The target is a DUF4433 domain-containing protein from Bacteroidales.

Target sequence: MNRRSNWEDFKNILEQNHITKLYHFTDRDNLENIIKNGGLYSWKDCEERGINIPKPGGGGPGSPSWSLDKRDNLEHYVRVSFTMNHPMMYVAMNEGRISNPVILEIDPEVIYDENTKYADRNAVRNGAHVGGSLEDFKKIHFQTIKARNHFDFDVDEQPFYQAEILVKNTIPLKYIKNIGNFGIPIPSQPQML

Starting minibinder: SRRERLLAALTSLAEEFRRDPDLSDDDREQAAYALSFLLIQIRSDGNTRFLRRSTLARFIKKNFRGFQRERAERVIERAFRQ

The two are predicted to dock like this:
């Protein structure tokens, strides 16, 4: 990962808003493959590399949103949130796509990568502001993303609770801060692609 | 039980909205979020918050609009009449 030239402006905003972690929900059954392959890959990168994810939470072929990801050129992005309590997690659980939810804690360093994009809500939602500039990052409703859950807000503000960081291709294991907390051995030399 | 009746009613409502061709994608998605949240909360052992009529009614009023609100309110009222 290579930091963008204005990365310190992003850092100042994170500090002002007390953002020290980002999150990605997944299924415990996915962790062995995440560890084996040295990171968390976008669904399209999993497909291209033959990486099997037993419990995909969203996106990818057969999901309701995969055509929207293709339309918006987001297939190669890992979706990362500011909340531990993402409403899509509840949907995935009720639809049986996730049975053993776990929350991965992602290092905010991924925000500084030159290829990272920022969305003020779900990136494929109608009216979302998506882009790779500091101005796009500033459109995130930082007062809203700190809430305990989506439903603390009126319906007009709720979409902004789903603001996301779009990391291109993969998040290496070293940026998944709690990956060692799930009782799954981590090889000293993970197999990176 | 009240829990069982609410789970059945809200599950049926979620299927109804999921299949409704006249809902916008945004309205369908928002309904899926709200109903999935309620179902998870109501299934949780020891969580009685959303078994209370007033709490559930307030949630519906806040998170649904128009026809979806009216339909959800009717479904909830029927479930509590038992």
């Amino acid at each position: 990962m290579n930091r963008r030239s204005n990365w310190e402006d992003f850092k100042n905003i994170l500090e002002q808003n007390h953002i020290t972690k980002l999150y990605h929900f997944t299924d415990r059954d996915n962790l062995e493959n995440i560890i084996k392959n040295g990171g968390l890959y976008s669904w399209k990168d999993c497909e291209e590399r033959g990486i099997n994810i037993p419990k995909p939470g969203g996106g990818g072929p057969g999901s309701p949103s995969w055509s929207l990801d293709k339309r918006d050129n987001l297939e190669h992005y890992v979706r990362v949130s500011f909340t531990m309590n993402h409403p899509m997690m509840y949907v995935a659980m009720n639809e049986g796509r996730i049975s053993n939810p776990v929350i991965l804690e992602i290092d905010p360093e991924v925000i500084y990568d030159e290829n990272t994009k920022y969305a003020d809500r779900n990136a494929v939602r109608n009216g979302a502001h998506v882009g790779g500039s500091l101005e796009d990052f500033k459109k995130i409703h930082f007062q809203t993303i700190k809430a305990r859950n989506h439903f603390d807000f009126d319906v007009d503000e709720q979409p902004f609770y789903q603001a996301e960081i779009l990391v291109k291709n993969t998040i290496p294991l070293k940026y998944i801060k709690n990956i060692g907390n799930f009782g799954i051995p981590i090889p000293s030399q993970p197999q990176m692609l | 039980s009240r829990r069982e009746r609410l789970l059945a009613a809200l599950t049926s409502l979620a299927e109804e909205f999921r299949r409704d061709p006249d809902l916008s994608d945004d309205d369908r998605e928002q309904a899926a979020y709200a109903l999935s949240f309620l179902l998870i909360q109501i299934r949780s052992d020891g969580n009685t918050r959303f078994l209370r009529r007033s709490t559930l009614a307030r949630f519906i009023k806040k998170n649904f609009r128009g026809f979806q609100r009216e339909r959800a309110e009717r479904v909830i009222e029927r479930a509590f009449r038992q």

All structures and binding outcomes here are computed, and none has been measured.

## Variant 1: F37Y

Problem: Binder Phe37, on helix 2, packs against target Tyr90 and Phe151. What does adding a hydroxyl do?

Solution: It is predicted to stabilize the complex greatly. Tyr37 keeps the aromatic packing and hydrogen-bonds to target Asn149, probably gaining a polar anchor at little cost. This variant becomes the parent.

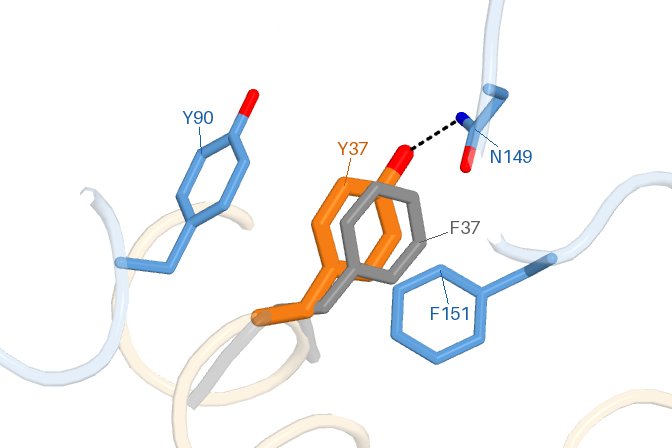
F37Y with target Tyr90, Asn149 and Phe151, showing the old side chain in gray, the new in orange and the target's residues in blue. Dashes in these pictures mark polar contacts in a single prediction; only those that persist from model to model count as bonds in the text.

## Variant 2: E29H

Problem: Binder Glu29, on helix 2, forms a salt bridge with target Arg125. How does histidine compare?

Solution: It underperforms in silico, so the parent stays. His29 packs against Arg125 but lacks the negative charge, and may be a less comfortable neighbor for it.

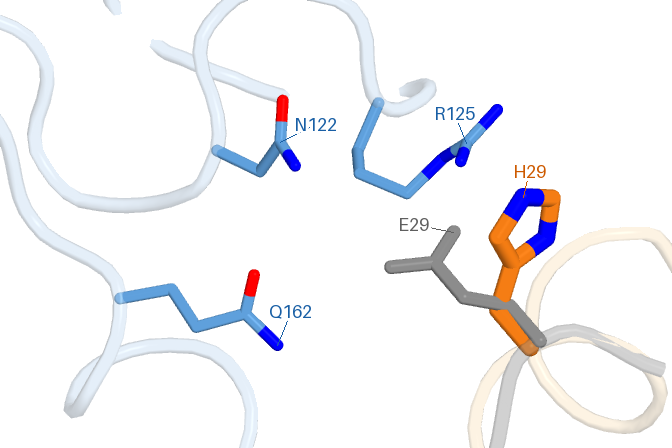
E29H with target Asn122, Arg125 and Gln162.

## Variant 3: Q41H

Problem: Binder Gln41, on helix 2, only grazes target Tyr90. Does a ring here matter?

Solution: The variant ties with the parent in silico and is set aside. His41 packs on Tyr90, but binder Asp26 stops packing on target Arg125, so small gains and losses may cancel.

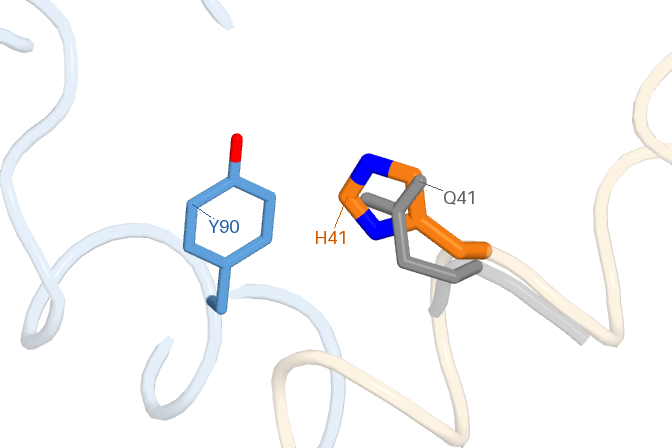
Q41H with target Tyr90.

## Variant 4: K62P

Problem: Binder Lys62, on helix 3, hydrogen-bonds to the backbone of target Phe151. What happens with proline?

Solution: Predicted stability hardly moves, and Lys62 stays. Pro62 cannot donate that bond and merely brushes target Asp154 and Val155, which suggests the bond is dispensable.

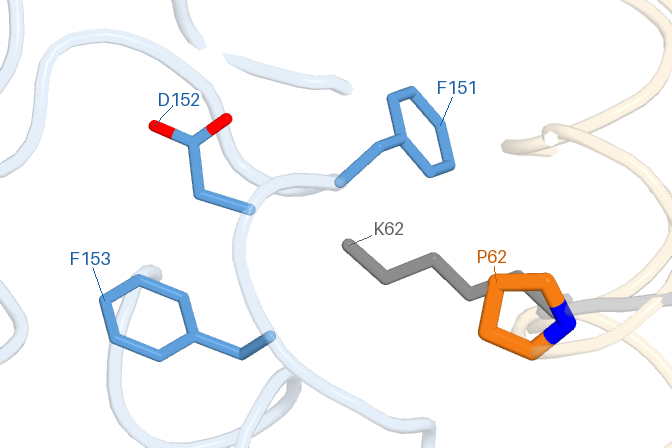
K62P with target Phe151, Asp152 and Phe153.

## Variant 5: F59Y

Problem: Binder Phe59, on helix 3, rests against target Phe151. What does a hydroxyl do here?

Solution: It is expected to make little difference and is not kept. Tyr59 preserves the ring packing, but its hydroxyl finds no partner. Binder Tyr37 trades its bond to target Asn149 for packing on His150.

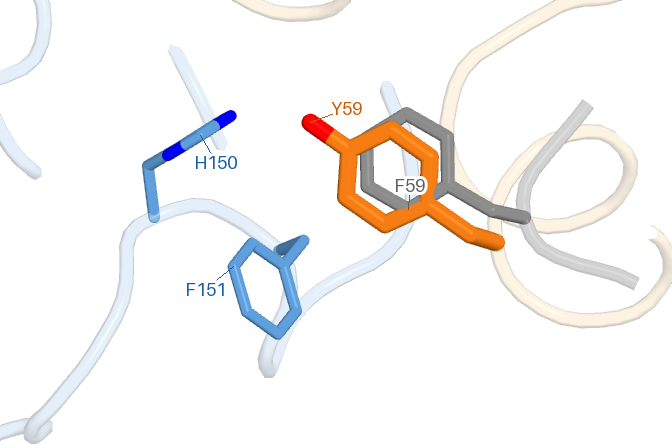
F59Y with target His150 and Phe151.

## Variant 6: E29S

Problem: What if small, neutral serine replaces binder Glu29, the salt-bridge partner of target Arg125?

Solution: The variant performs like the parent in silico, and Glu29 remains. Ser29 makes no lasting target contact, so the bridge appears optional, and its loss alone cannot explain the histidine result.

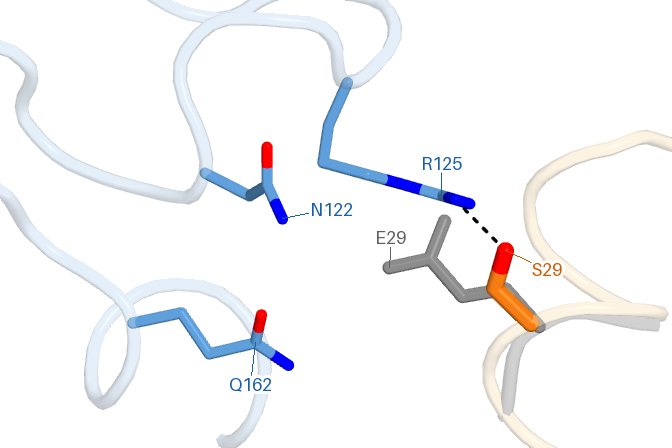
E29S with target Asn122, Arg125 and Gln162.

## Variant 7: E29K

Problem: Lysine reverses the charge of binder Glu29, which pairs with target Arg125. What follows?

Solution: The change is predicted to destabilize the complex severely and is dropped. Lys29 only skims target Leu68 and Val124. Since serine is tolerated, the likely cost is a positive charge near Arg125.

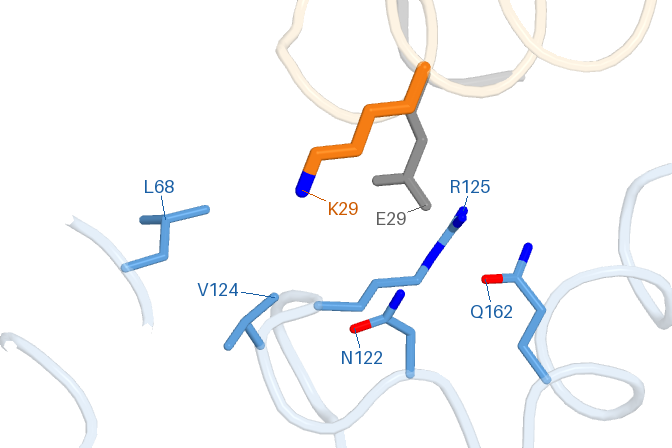
E29K with target Leu68, Asn122, Val124, Arg125 and Gln162.

## Variant 8: I40W

Problem: Binder Ile40, on helix 2, packs against target Tyr90, Met93 and Asn94. How does the larger tryptophan fare?

Solution: It is expected to hurt, so Ile40 stays. Trp40 still touches Tyr90 and Met93, but both it and binder Leu39 lose contact with Asn94. The bulky ring may disturb the fit between the helices.

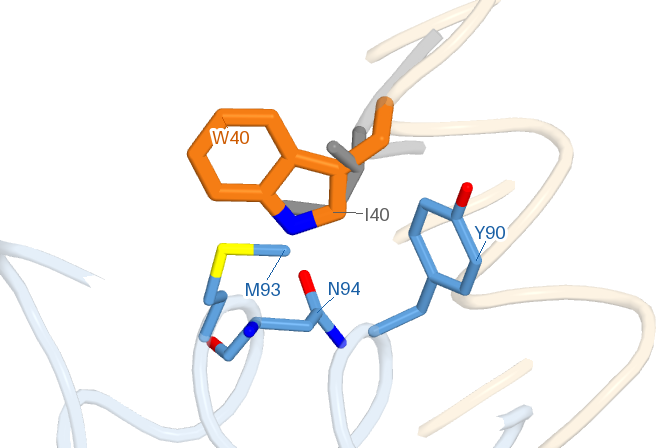
I40W with target Tyr90, Met93 and Asn94.

## Variant 9: F59Q

Problem: Binder Phe59 lays its ring against target Phe151. What does flexible, polar glutamine do instead?

Solution: It underperforms badly in silico and is discarded. Gln59 scarcely reaches Phe151, and an amide probably covers that hydrophobic ring much less well than phenylalanine or tyrosine.

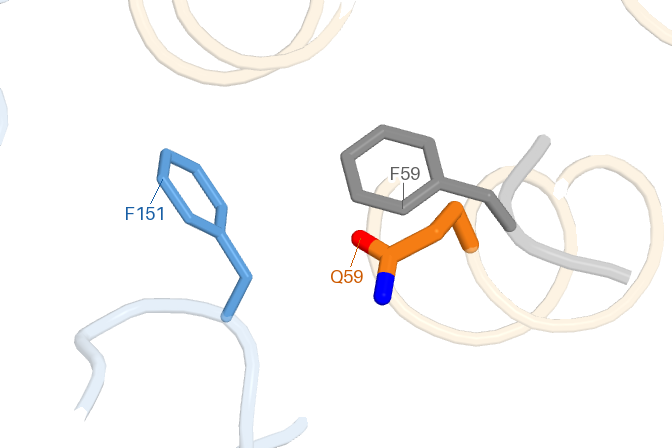
F59Q with target Phe151.

## Variant 10: F59N

Problem: What if the shorter asparagine replaces binder Phe59 beside target Phe151?

Solution: This is expected to hurt greatly, and the parent stands. Asn59 has no stable contact with the target, reinforcing the inference that this position needs a ring.

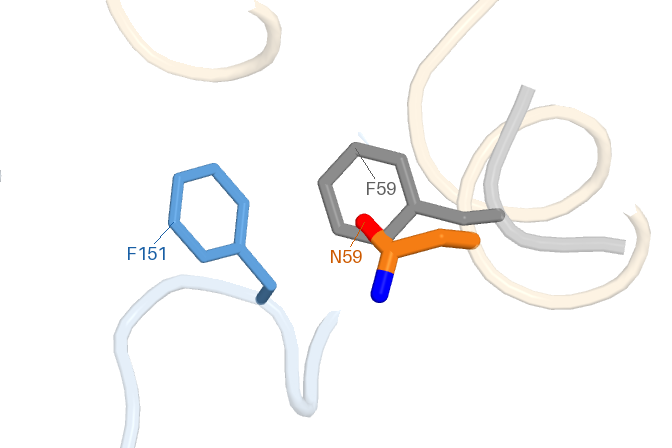
F59N with target Phe151.

## Variant 11: N63D

Problem: Binder Asn63, on helix 3, hydrogen-bonds to target Gln158. How does aspartate, similar in shape but charged, compare?

Solution: It is predicted to destabilize the complex sharply and is rejected. Asp63 bonds to target His150 instead, while binder Tyr37 and Lys62 lose their bonds to target Asn149 and the Phe151 backbone. Swapping a donor for a charged acceptor seems to upset the local network.

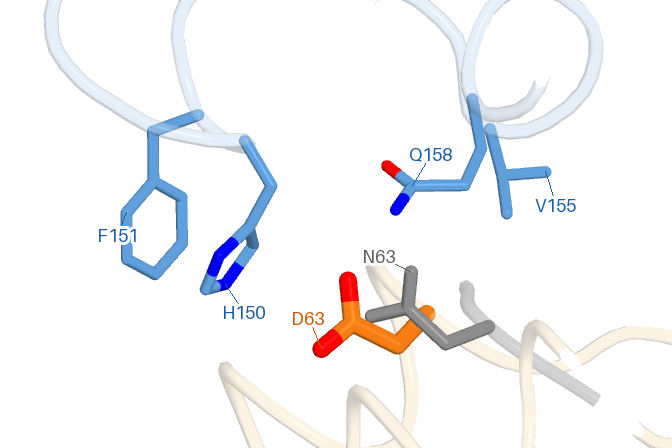
N63D with target His150, Phe151, Val155 and Gln158.

## Variant 12: A32R

Problem: Binder Ala32, on helix 2, has only glancing contact with target Val91. What does a long, positive side chain do?

Solution: It outperforms the parent in silico and takes its place. Arg32 packs on Val91 and forms a salt bridge with target Glu95, while binder Ser36 gains a hydrogen bond to target Asn94. These gains apparently outweigh the like charge of nearby target Arg97.

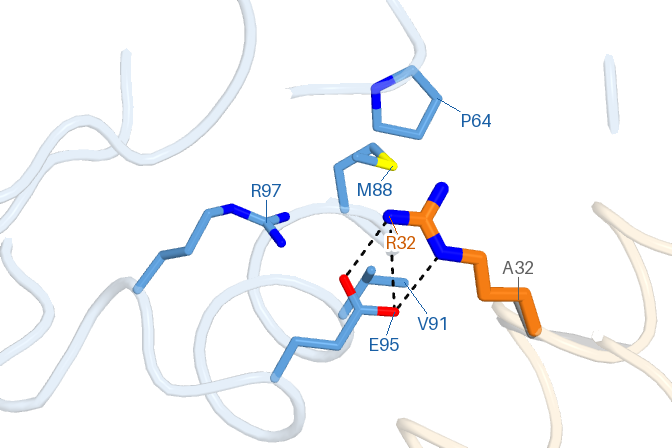
A32R with target Pro64, Met88, Val91, Glu95 and Arg97.

## Variant 13: S36D

Problem: Binder Ser36, on helix 2, sits against target Tyr90, Val91 and Asn94, hydrogen-bonding to the last. What does aspartate do here?

Solution: It is expected to hurt a great deal, so Ser36 stays. Asp36 keeps the Asn94 bond but loses Tyr90 and lies near target Glu95. Repulsion and the cost of burying a charge are plausible causes.

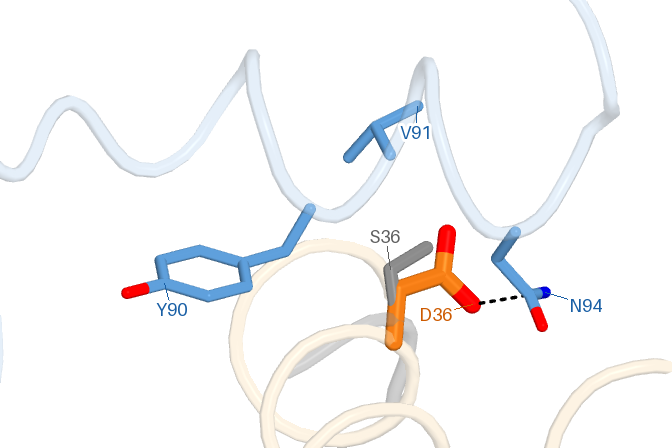
S36D with target Tyr90, Val91 and Asn94.

## Variant 14: R32I+Y33R+Q41R

Problem: On helix 2, binder Arg32 engages target Val91 and Glu95. Binder Tyr33 packs on target Pro87, Met88, Val91 and Gln162, hydrogen-bonding to the last, and binder Gln41 grazes target Tyr90. What happens when all three change?

Solution: The variant falls far below the parent in silico and is dropped. The model cannot place it reliably, so its contacts are unknown. Losing the Glu95 bridge or putting a charge among hydrophobic residues could contribute, but no change can be singled out.

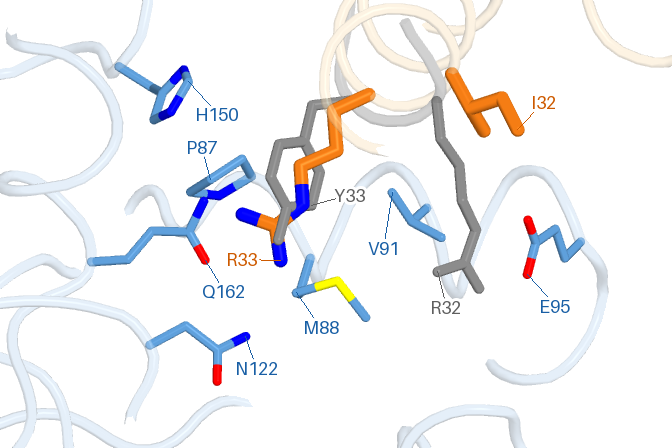
Y33R+R32I laid onto the parent's pose, with target Pro87, Met88, Val91, Glu95, Asn122, His150 and Gln162.

## Variant 15: E29H+Y33V+A34V

Problem: In this parent, binder Glu29 packs on target Arg125, binder Tyr33 on target Pro87, Met88, Val91 and Gln162, and binder Ala34 on target Phe151. How do a histidine and two valines fare on helix 2?

Solution: Together they are predicted to stabilize the complex, giving a new parent. His29 packs on Met88 and Arg125, Val33 packs on Phe151, and Val34 hardly reaches it. Binder Asp25 and Arg65 gain salt bridges to target Arg125 and Asp156, and binder Asp26 bonds to target Asn126.

The smaller residue at 33 may let the helix settle differently, though no single change can take the credit. E29H underperformed alone in an earlier parent, so context probably matters.

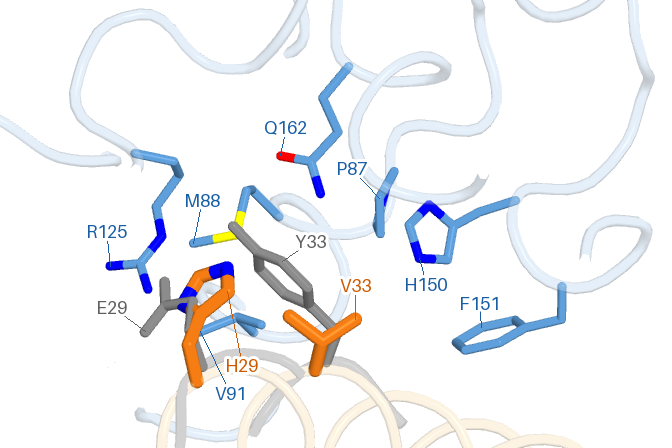
Y33V+E29H with target Pro87, Met88, Val91, Arg125, His150, Phe151 and Gln162.

## Variant 16: F59N

Problem: Binder Phe59 still packs on target Phe151. How does asparagine fare in the new parent?

Solution: It underperforms in silico again and is not kept. Asn59 makes no lasting contact, and binder Asp25 and Asp26 lose their links to target Arg125 and Asn126. The ring may help position the whole binder.

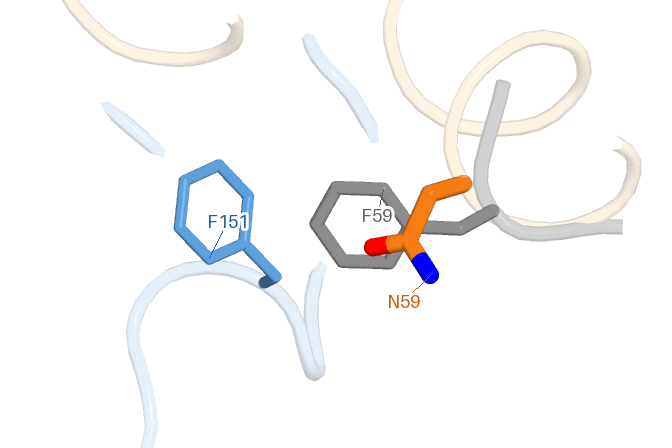
F59N with target Phe151.

## Variant 17: V33I+Q41M+K62R

Problem: Binder Val33 packs on target Phe151, binder Gln41 brushes target Tyr90, and binder Lys62 bonds to the backbone of target Phe151 and Asp152. What do isoleucine, methionine and arginine do in their places?

Solution: Predicted stability is essentially unchanged, and the parent stays. Ile33 adds packing on target Met88, Met41 finds no steady partner, and Arg62 keeps only the Phe151 bond. The changes may be individually neutral or may offset one another.

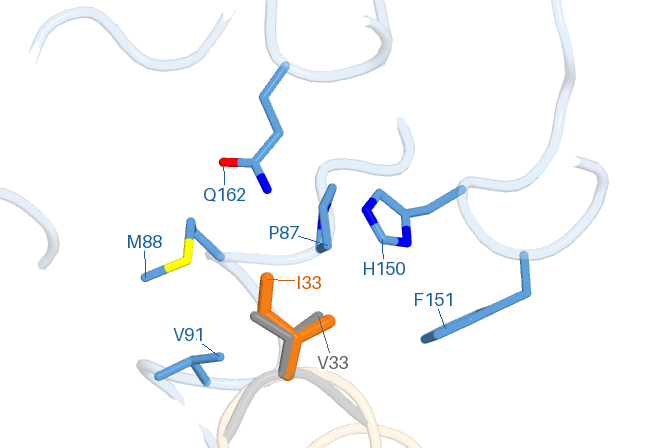
V33I with target Pro87, Met88, Val91, His150, Phe151 and Gln162.

## Variant 18: R32E

Problem: Binder Arg32 packs on target Val91 and pairs with target Glu95, close to target Arg97. Which way does reversing its charge go?

Solution: The reversal is expected to hurt, and Arg32 is retained. Glu32 still packs on Val91 but puts a like charge beside Glu95, and binder Ser36 and Asp26 lose their bonds to target Asn94 and Asn126. Glu95, more than Arg97, seems to set the preferred charge.

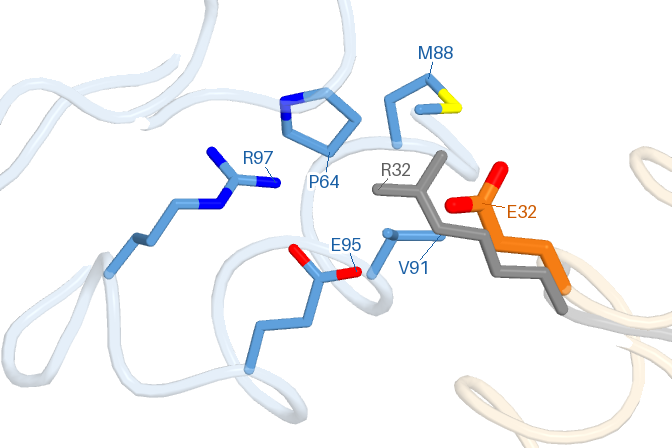
R32E with target Pro64, Met88, Val91, Glu95 and Arg97.

## What the target wants

The best design is variant 15, carrying E29H+A32R+Y33V+A34V+F37Y. It has a confidently modelled interface and far outperforms the starting design in silico.

Final sequence: SRRERLLAALTSLAEEFRRDPDLSDDDRHQARVVLSYLLIQIRSDGNTRFLRRSTLARFIKKNFRGFQRERAERVIERAFRQ

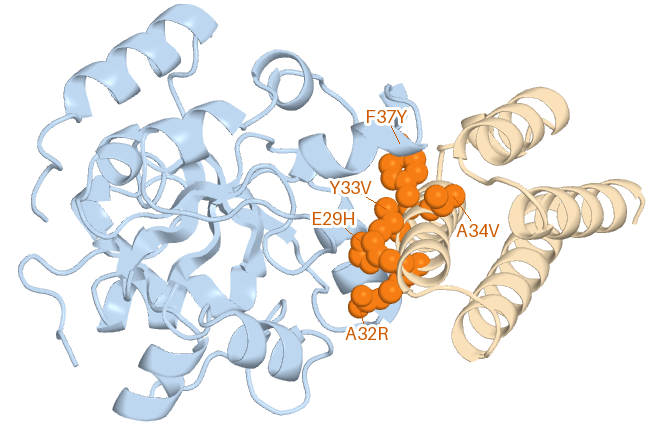
The final complex, with the target in pale blue, the binder in pale orange and side chains that differ from the start as orange spheres.

The predictions favor aromatic rings around target Phe151: tyrosine at binder position 37, where it also reaches target Tyr90 and Asn149, and phenylalanine or tyrosine at 59. Nearby, they prefer neutral Asn63 bonded to target Gln158.

Along the target helix bearing Val91 and Asn94, they favor a small neutral residue at binder position 36, isoleucine at 40, and arginine at 32 to pair with target Glu95. Binder Asp25 and Asp26 complement target Arg125 in the final model, though neither was varied. His29, Val33 and Val34 are supported only as a set, while binder positions 41 and 62 appear tolerant.

The predictions argue against lysine at binder position 29, acids at 32, 36 or 63, tryptophan at 40, and polar amides in place of the ring at 59.